# Mutating a minibinder against a putative Leptonema lipoprotein

The target is a putative lipoprotein from Leptonema, possibly one domain of it.

Target sequence: MARILVLAILTLLFTACHDPVEQKCLKICDKVVQCAASDQGAELQTRVRISCMDGCTIHQADILECYNENMECETLGKCMFNAIMSQY

Starting minibinder: QEQEQKIQQKLEELAEEINKLQKKAEEMKKKGGGDEKEKKEIKKMIKENKEKLRKLKEEIEQVGDKKVAEESWKKLLILFILLLDIILQ

Predicted complex (target, then binder):
Amino acid sequence: MARILVLAILTLLFTACHDPVEQKCLKICDKVVQCAASDQGAELQTRVRISCMDGCTIHQADILECYNENMECETLGKCMFNAIMSQY
Amino acid sequence: QEQEQKIQQKLEELAEEINKLQKKAEEMKKKGGGDEKEKKEIKKMIKENKEKLRKLKEEIEQVGDKKVAEESWKKLLILFILLLDIILQ
């Protein structure tokens, strides 16, 4: 009983400790692909998503200063550009 | 109308330049990395494309037609993300 309960609690803790940076970047990059590449082929959409995830995981704090899940695509583009490109 | 055509032409030209840069970066990686001259050339191309993106962003911000601005931002965002992929390699 006690050992099974401990394993269940540890399993829940591992799932609850999932990287919150990755979770937010997944949502941000889904919107980026939807905004910019929804009319593109699957290969380009996948490349855009992967590249977005790489940039977002590095620059999430800056992106979140302007990001809003309800923002229009033009505003999202400005947010992403200003948050990331100024650093390079 | 002329503004829209000018912006679309610049977007297409920049897309071609970024595609060339991507191919060059891939070729350098396939031969086990480049020498110092090849690395300098790629860094120069990145800086040039970054500046062209920045200038085009400013031109798009001045577009009065909302539909043209939105379509142009979509294309600019793709190019920005593709250049970012090259930078982060």

All structures and outcomes here come from a structural model and remain untested predictions.

## Step 1: K50V + L83W + D85N

What follows from removing two charges and adding a tryptophan to the binder?

Predicted binding is improved, and this becomes the baseline. On binder helix 2, V50 keeps the lysine's packing against target M85 and Y88 but loses its backbone hydrogen bond. On helix 3, W83 packs against the same pair, where leucine only grazed target M85. N85 replaces a charge clash with target D54 by a hydrogen bond. Added burial and reduced repulsion may both contribute.

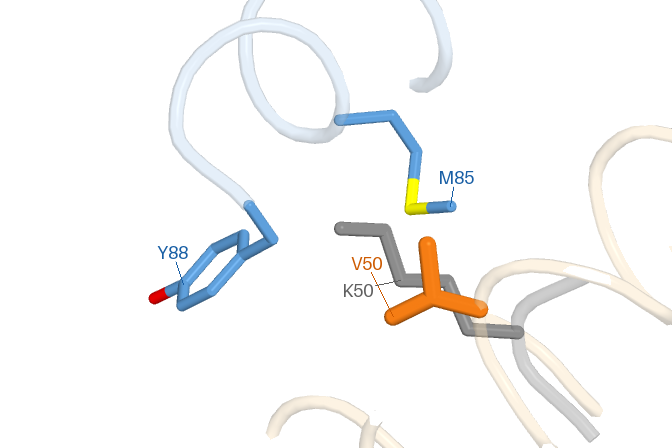
K50V beside target M85 and Y88, with the old side chain gray, the new one orange and target residues blue. Each close-up shows one of several predicted models, with close polar atoms joined by dashes; only those that persist from model to model count as bonds in the text.

## Step 2: R54H + L82F + L84F

How does the binder fare with three more rings?

It is expected to be a much weaker binder, so the baseline stays. F82 extends from target R47 to L44 and V48, while F84 trades target Y88 for H59. H54 packs on target M85 without the arginine's hydrogen bond. Binder L77, I78 and I81 all lose contacts, suggesting that the phenylalanines displace helix 3.

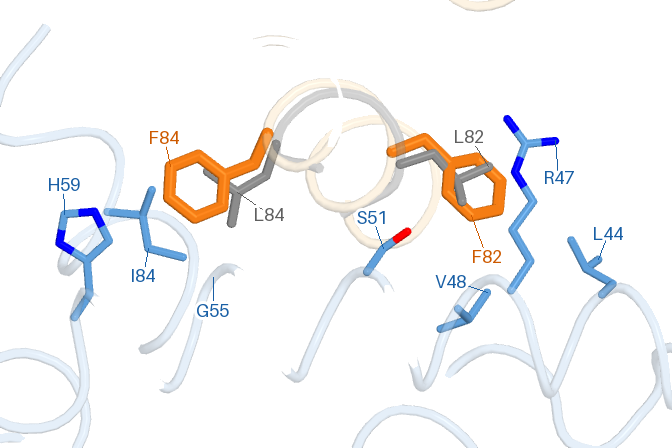
L84F and L82F with target L44, R47, V48, G55, H59 and I84.

## Step 3: Q22H + K57F + I81L

What do these mutations, one in each binder helix, accomplish?

They are expected to enhance affinity and are carried forward. Where lysine met only target F81, F57 also covers K78 and N82. L81 gives up target V48, keeps C52 and forms a backbone hydrogen bond to S51. H22 makes no lasting contact, so the other two are likelier contributors.

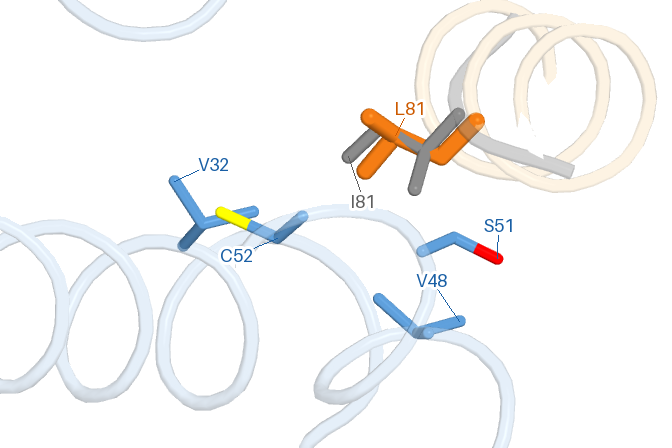
I81L with target V32, V48, S51 and C52.

## Step 4: L77I + F80M

Does reshaping two hydrophobic residues on helix 3 matter?

The pair is computed to be favorable and joins the baseline. I77 retains target A36 and G77 and adds F81. Binder M80 covers target F81, I84 and M85, as phenylalanine did, and binder L81 now packs on target S51. A flexible methionine may let this cluster settle more closely.

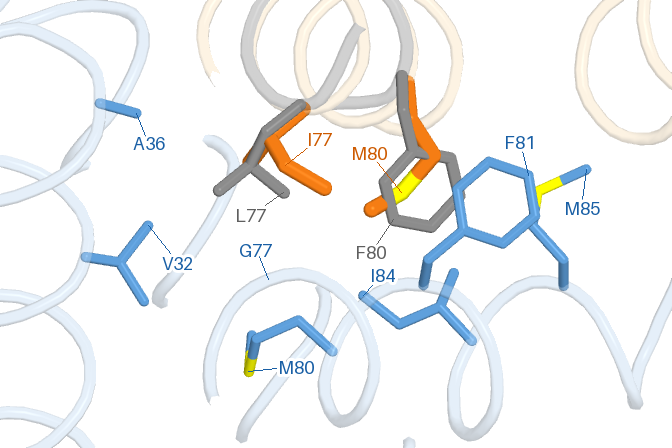
F80M and L77I with target A36, G77, F81, I84 and M85.

## Step 5: L76Y + L88M

What happens when two helix 3 leucines give way to longer side chains?

Predicted binding is sharply reduced, and both mutations are dropped. Y76 still touches target F81, but binder L53 and I77 lose it, perhaps crowded out by the ring. M88 keeps target I58 and loses D54.

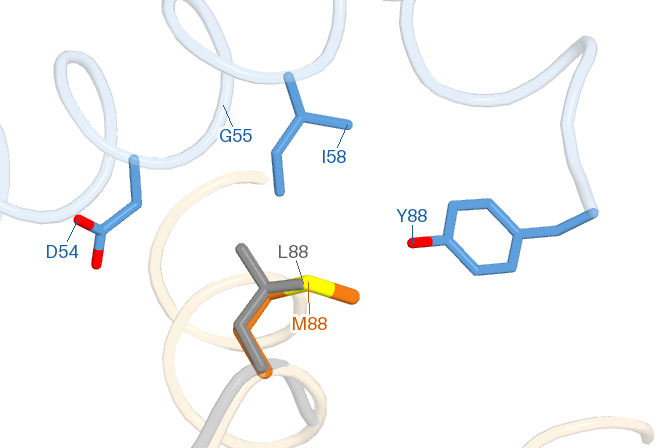
L88M with target D54, G55, I58 and Y88.

## Step 6: E61I + L81Q + L88M

How does a glutamine at binder position 81 fare in this combination?

The set is predicted to be very harmful and is discarded. Q81 hydrogen-bonds to target S51 and the C52 backbone, but this may not repay the cost of stripping water from an amide in a largely nonpolar site. M88 again loses target D54 and could share the blame. Binder position 61 goes from marginal contact to none.

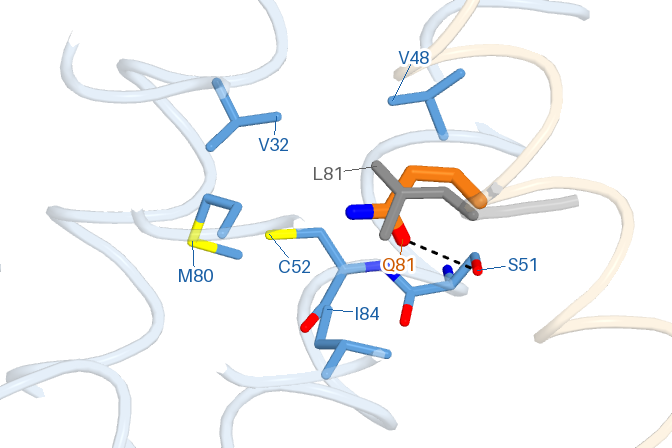
L81Q with target V32, V48, S51 and C52.

## Step 7: L82K + L84F

What comes of putting lysine and phenylalanine in place of these leucines?

The result is computed to be strongly unfavorable, leaving the baseline as it is. K82 loses the leucine's contact with target R47, plausibly through like-charge repulsion. F84 again leaves target Y88, this time reaching G55 and I63. As in step 2, the ring may be too bulky.

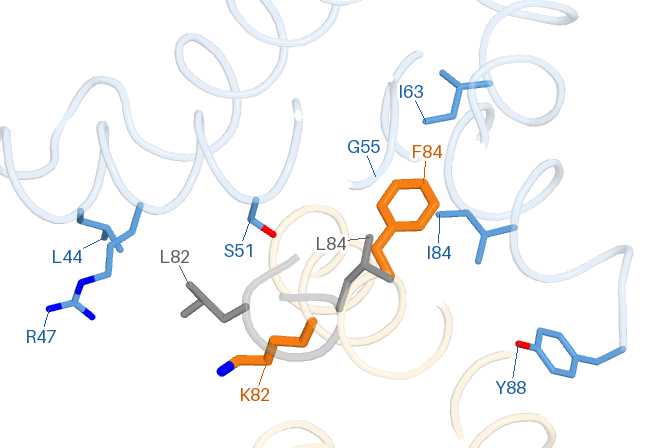
L84F and L82K with target R47, G55, I63, I84 and Y88.

## Step 8: R54H + W73L + N85E

What does R54H do alongside a smaller residue at 73 and an acid at 85?

This combination is predicted to be helpful and becomes the baseline. E85 exchanges the asparagine's packing on target S51 for a salt bridge with R47, which its length probably brings within reach. H54 both packs on target M85 and keeps the hydrogen bond to its backbone. L73 lies against target E74 and G77, giving up the tryptophan's E74 hydrogen bond and K78 contact. The presence of R54H here points to the phenylalanines as the problem in step 2.

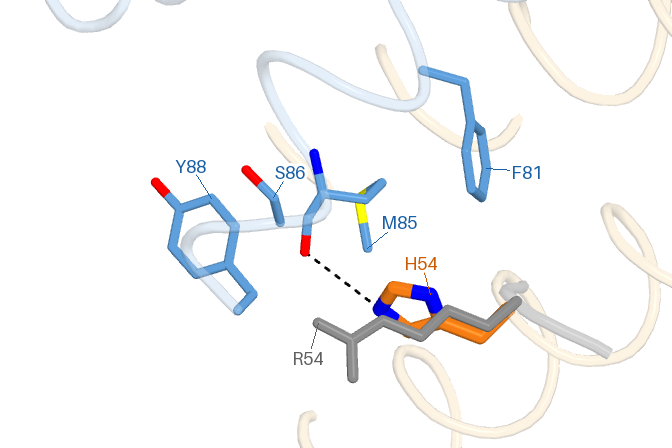
R54H with target F81, M85, S86 and Y88.

## Step 9: V50A + A69R + W83L

How does trading hydrophobic bulk for an arginine play out?

Predicted binding is essentially unchanged, and the baseline stays. A50 loses target M85, and L83 loses both M85 and Y88. Meanwhile R69 forms a salt bridge with target E74, where alanine made no contact. The gain and losses may cancel, or each may be small.

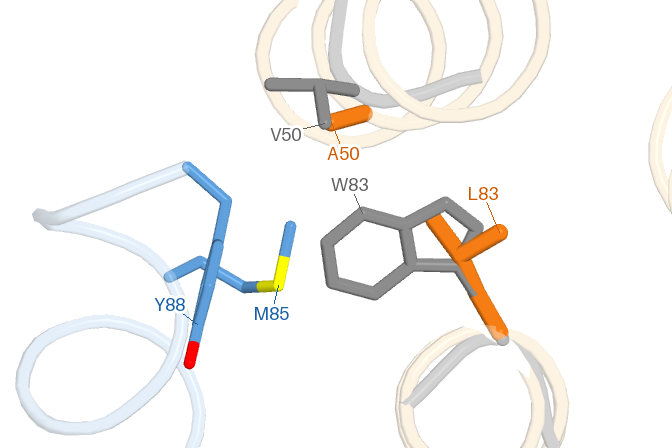
V50A and W83L with target M85 and Y88.

## Step 10: V68A + I86V + L88N

What is the effect of two trims and a polar residue near the binder's C-terminus?

They are predicted to be harmless but bring no gain, so they are not kept. Binder positions 68 and 86 have no lasting target contact before or after. N88 only brushes target D54 and I58, suggesting that the leucine's packing there is dispensable.

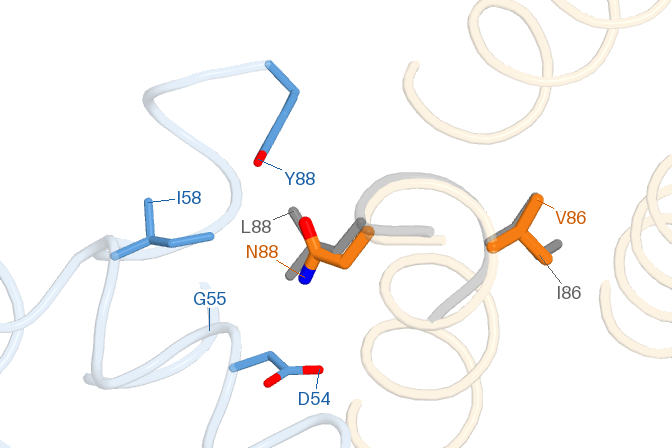
L88N and I86V with target D54, G55, I58 and Y88.

## Step 11: V50A + G64P + I86V

What if the binder takes a loop proline and two smaller side chains?

Expected affinity stays about level, and the baseline is retained. P64 and V86 lie off the interface, like the residues they replace. A50 only grazes target M85 and Y88, and binder L84 loses Y88. The valine's packing seems to contribute little.

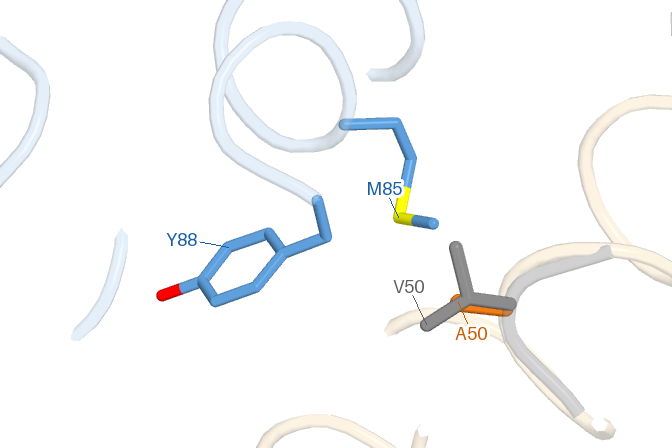
V50A with target M85 and Y88.

## Step 12: F57K + E61D + L81F

What results when the binder loses a phenylalanine at 57 and gains one at 81?

The exchange is computed to be roughly neutral and is not adopted. K57 keeps target K78 and F81 but loses N82, while D61 remains peripheral. Binder F81 retains target S51 and C52 and adds V32, V48 and I84. This site evidently has room for a ring, whose packing may offset a loss at 57.

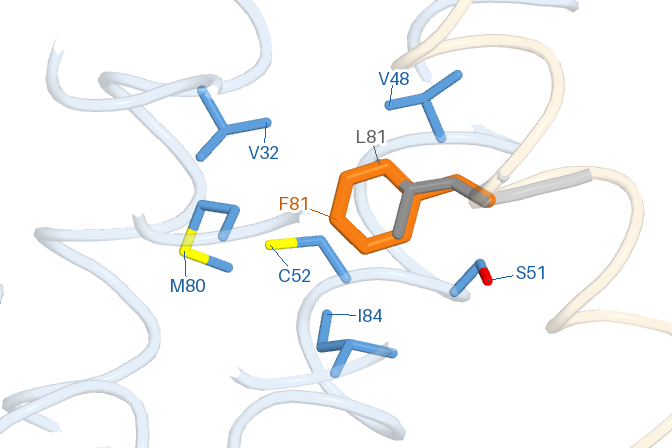
L81F with target V32, V48, S51, C52 and I84.

## Step 13: F57L + K66I + L76D

How does the design respond to a set that includes an acid at 76?

These mutations are expected to reduce affinity greatly and are dropped. The model finds no reliable binding arrangement, so new contacts are unknown. Binder F57 and L76 both packed on target F81, whereas K66 was peripheral. Burying an aspartate against that ring is a plausible cause.

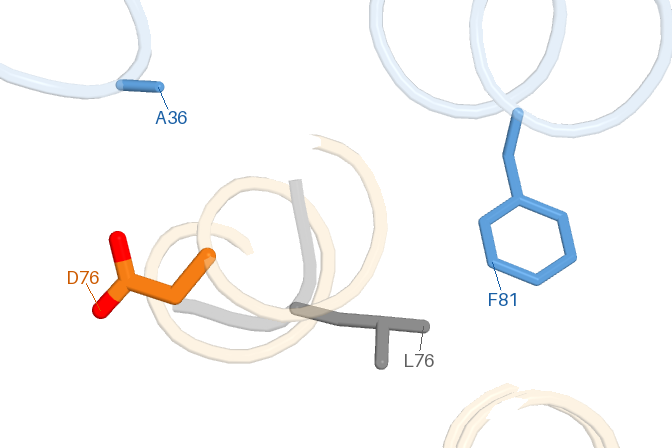
L76D, overlaid on the baseline's pose, with target A36 and F81.

## Step 14: L76A + L88E

What about alanine at 76, paired with glutamate at 88?

Predicted binding is greatly reduced, so neither is kept. A76 no longer reaches target F81, binder L53 loses it too, and binder F57 loses target K78 and N82. L76 may therefore support the surrounding cluster. E88 preserves the leucine's contacts but puts a negative charge beside target D54.

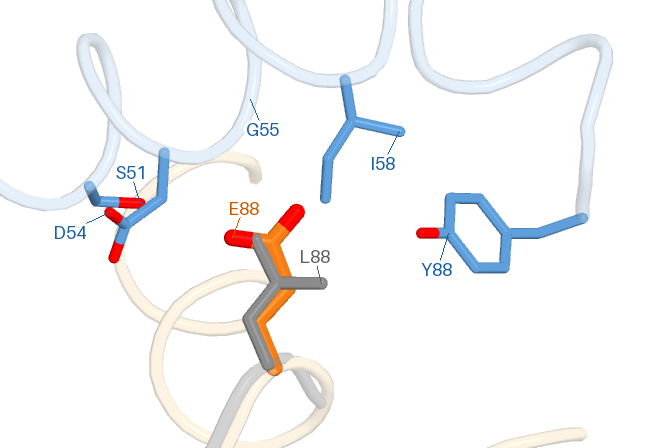
L88E with target S51, D54, G55, I58 and Y88.

## Step 15: L76M + L84R + E85D

How do methionine, arginine and a shorter acid suit helix 3?

The trio is computed to be highly unfavorable and is discarded. D85 swaps the salt bridge with target R47 for a hydrogen bond to S51, restoring the charge clash with D54. R84 bonds to the target S51 backbone but loses Y88 and brings charge against I84. M76 keeps target F81, while binder L53 again loses it. Any of the three could be costly.

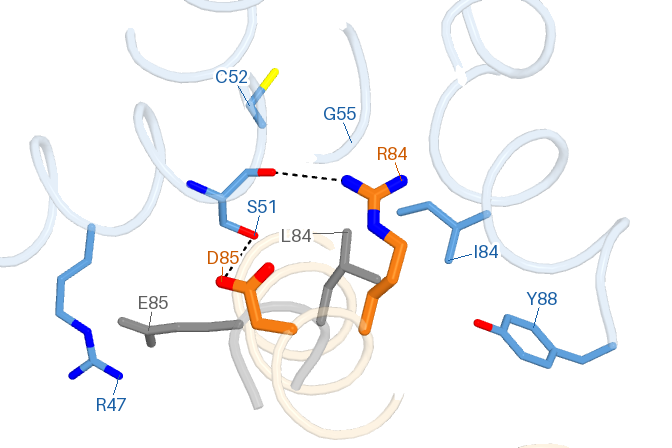
L84R and E85D with target R47, S51, I84 and Y88.

## Step 16: L81V + L82F

Can one leucine shrink while its neighbor grows?

The variant is expected to be a far weaker binder, and the baseline stands. No dependable pose emerges, so contacts cannot explain the result. Valine may underfill the leucine's site at target S51 and C52, while phenylalanine may fit poorly against target L44 and R47.

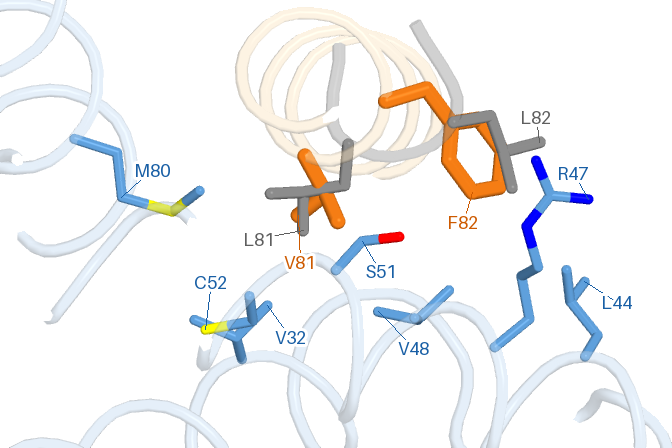
L81V and L82F with target L44, R47, S51 and C52.

## Step 17: L53W + M80W + L82Q

What do two tryptophans and a glutamine do to the interface?

They are predicted to be severely harmful and are dropped. The model cannot place this binder with confidence either. Binder L53 and M80 both packed on target F81 and M85, so two large rings may overfill that space. Q82 also replaces a hydrophobic partner for target L44 with a polar one.

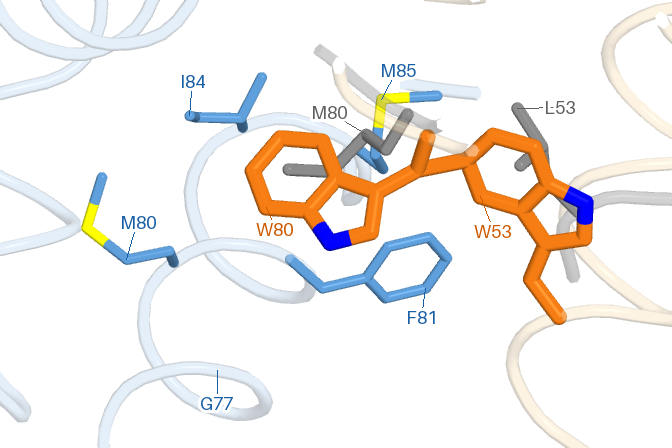
M80W and L53W with target F81, I84 and M85.

## Step 18: L53I + E70Q + L73Y

What follows from neutralizing binder E70 while replacing two leucines?

Predicted binding falls steeply, and the baseline is kept. Q70 removes a charge clash with target E74 but also the packing there. Y73 keeps target E74 and loses G77. I53 retains the leucine's partners, yet binder V50 loses target Y88 and binder H54 loses target M85, suggesting that helix 2 shifts.

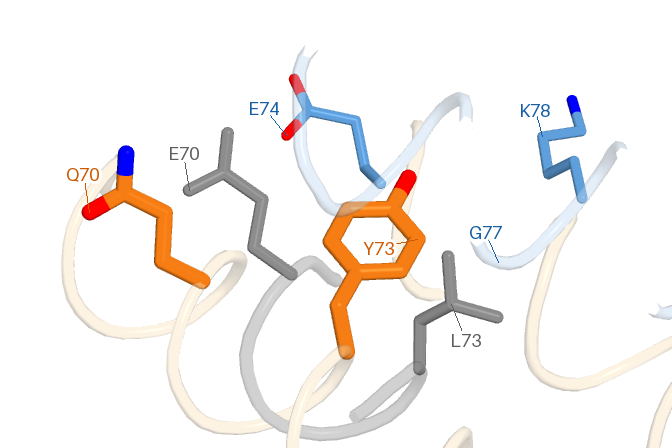
L73Y and E70Q with target E74, G77 and K78.

## The resulting design

The best design is that of step 8, which also carries the mutations of steps 1, 3 and 4. Its interface is confidently modelled, and it is expected to be a far stronger binder than the starting design.

Final sequence: QEQEQKIQQKLEELAEEINKLHKKAEEMKKKGGGDEKEKKEIKKMIKENVEKLHKLFEEIEQVGDKKVAEESLKKLIILMLLWLEIILQ

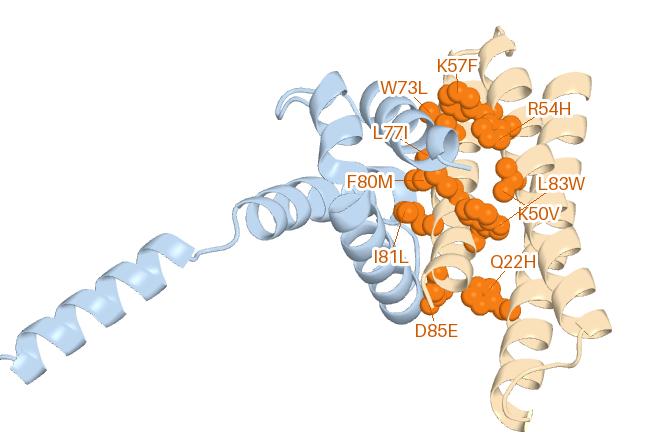
The final complex, with the target pale blue, the binder pale orange and side chains that differ from the start as orange spheres.

## What this target wants from a binder

The predictions favor a closely fitted hydrophobic cover over target F81, I84, M85 and Y88. Binder L53, F57, L76, I77, M80 and L84 supply most of it, with H54 hydrogen-bonding to the target M85 backbone. Binder I78 and L82 cover the region around target L44, while L73 sits over target G77. Binder position 81, facing target S51 and C52, suits leucine and appears to tolerate phenylalanine. At 85, the predictions favor a glutamate that reaches target R47.

They argue for keeping leucine at binder positions 76, 82 and 84, since every variant replacing one fared much worse, although always with other mutations present. They also disfavor valine or glutamine at 81, paired tryptophans at 53 and 80, methionine at 88, and acids close to target D54, such as binder D85 or E88. Binder positions 50, 64, 68, 83 and 86 appear more forgiving.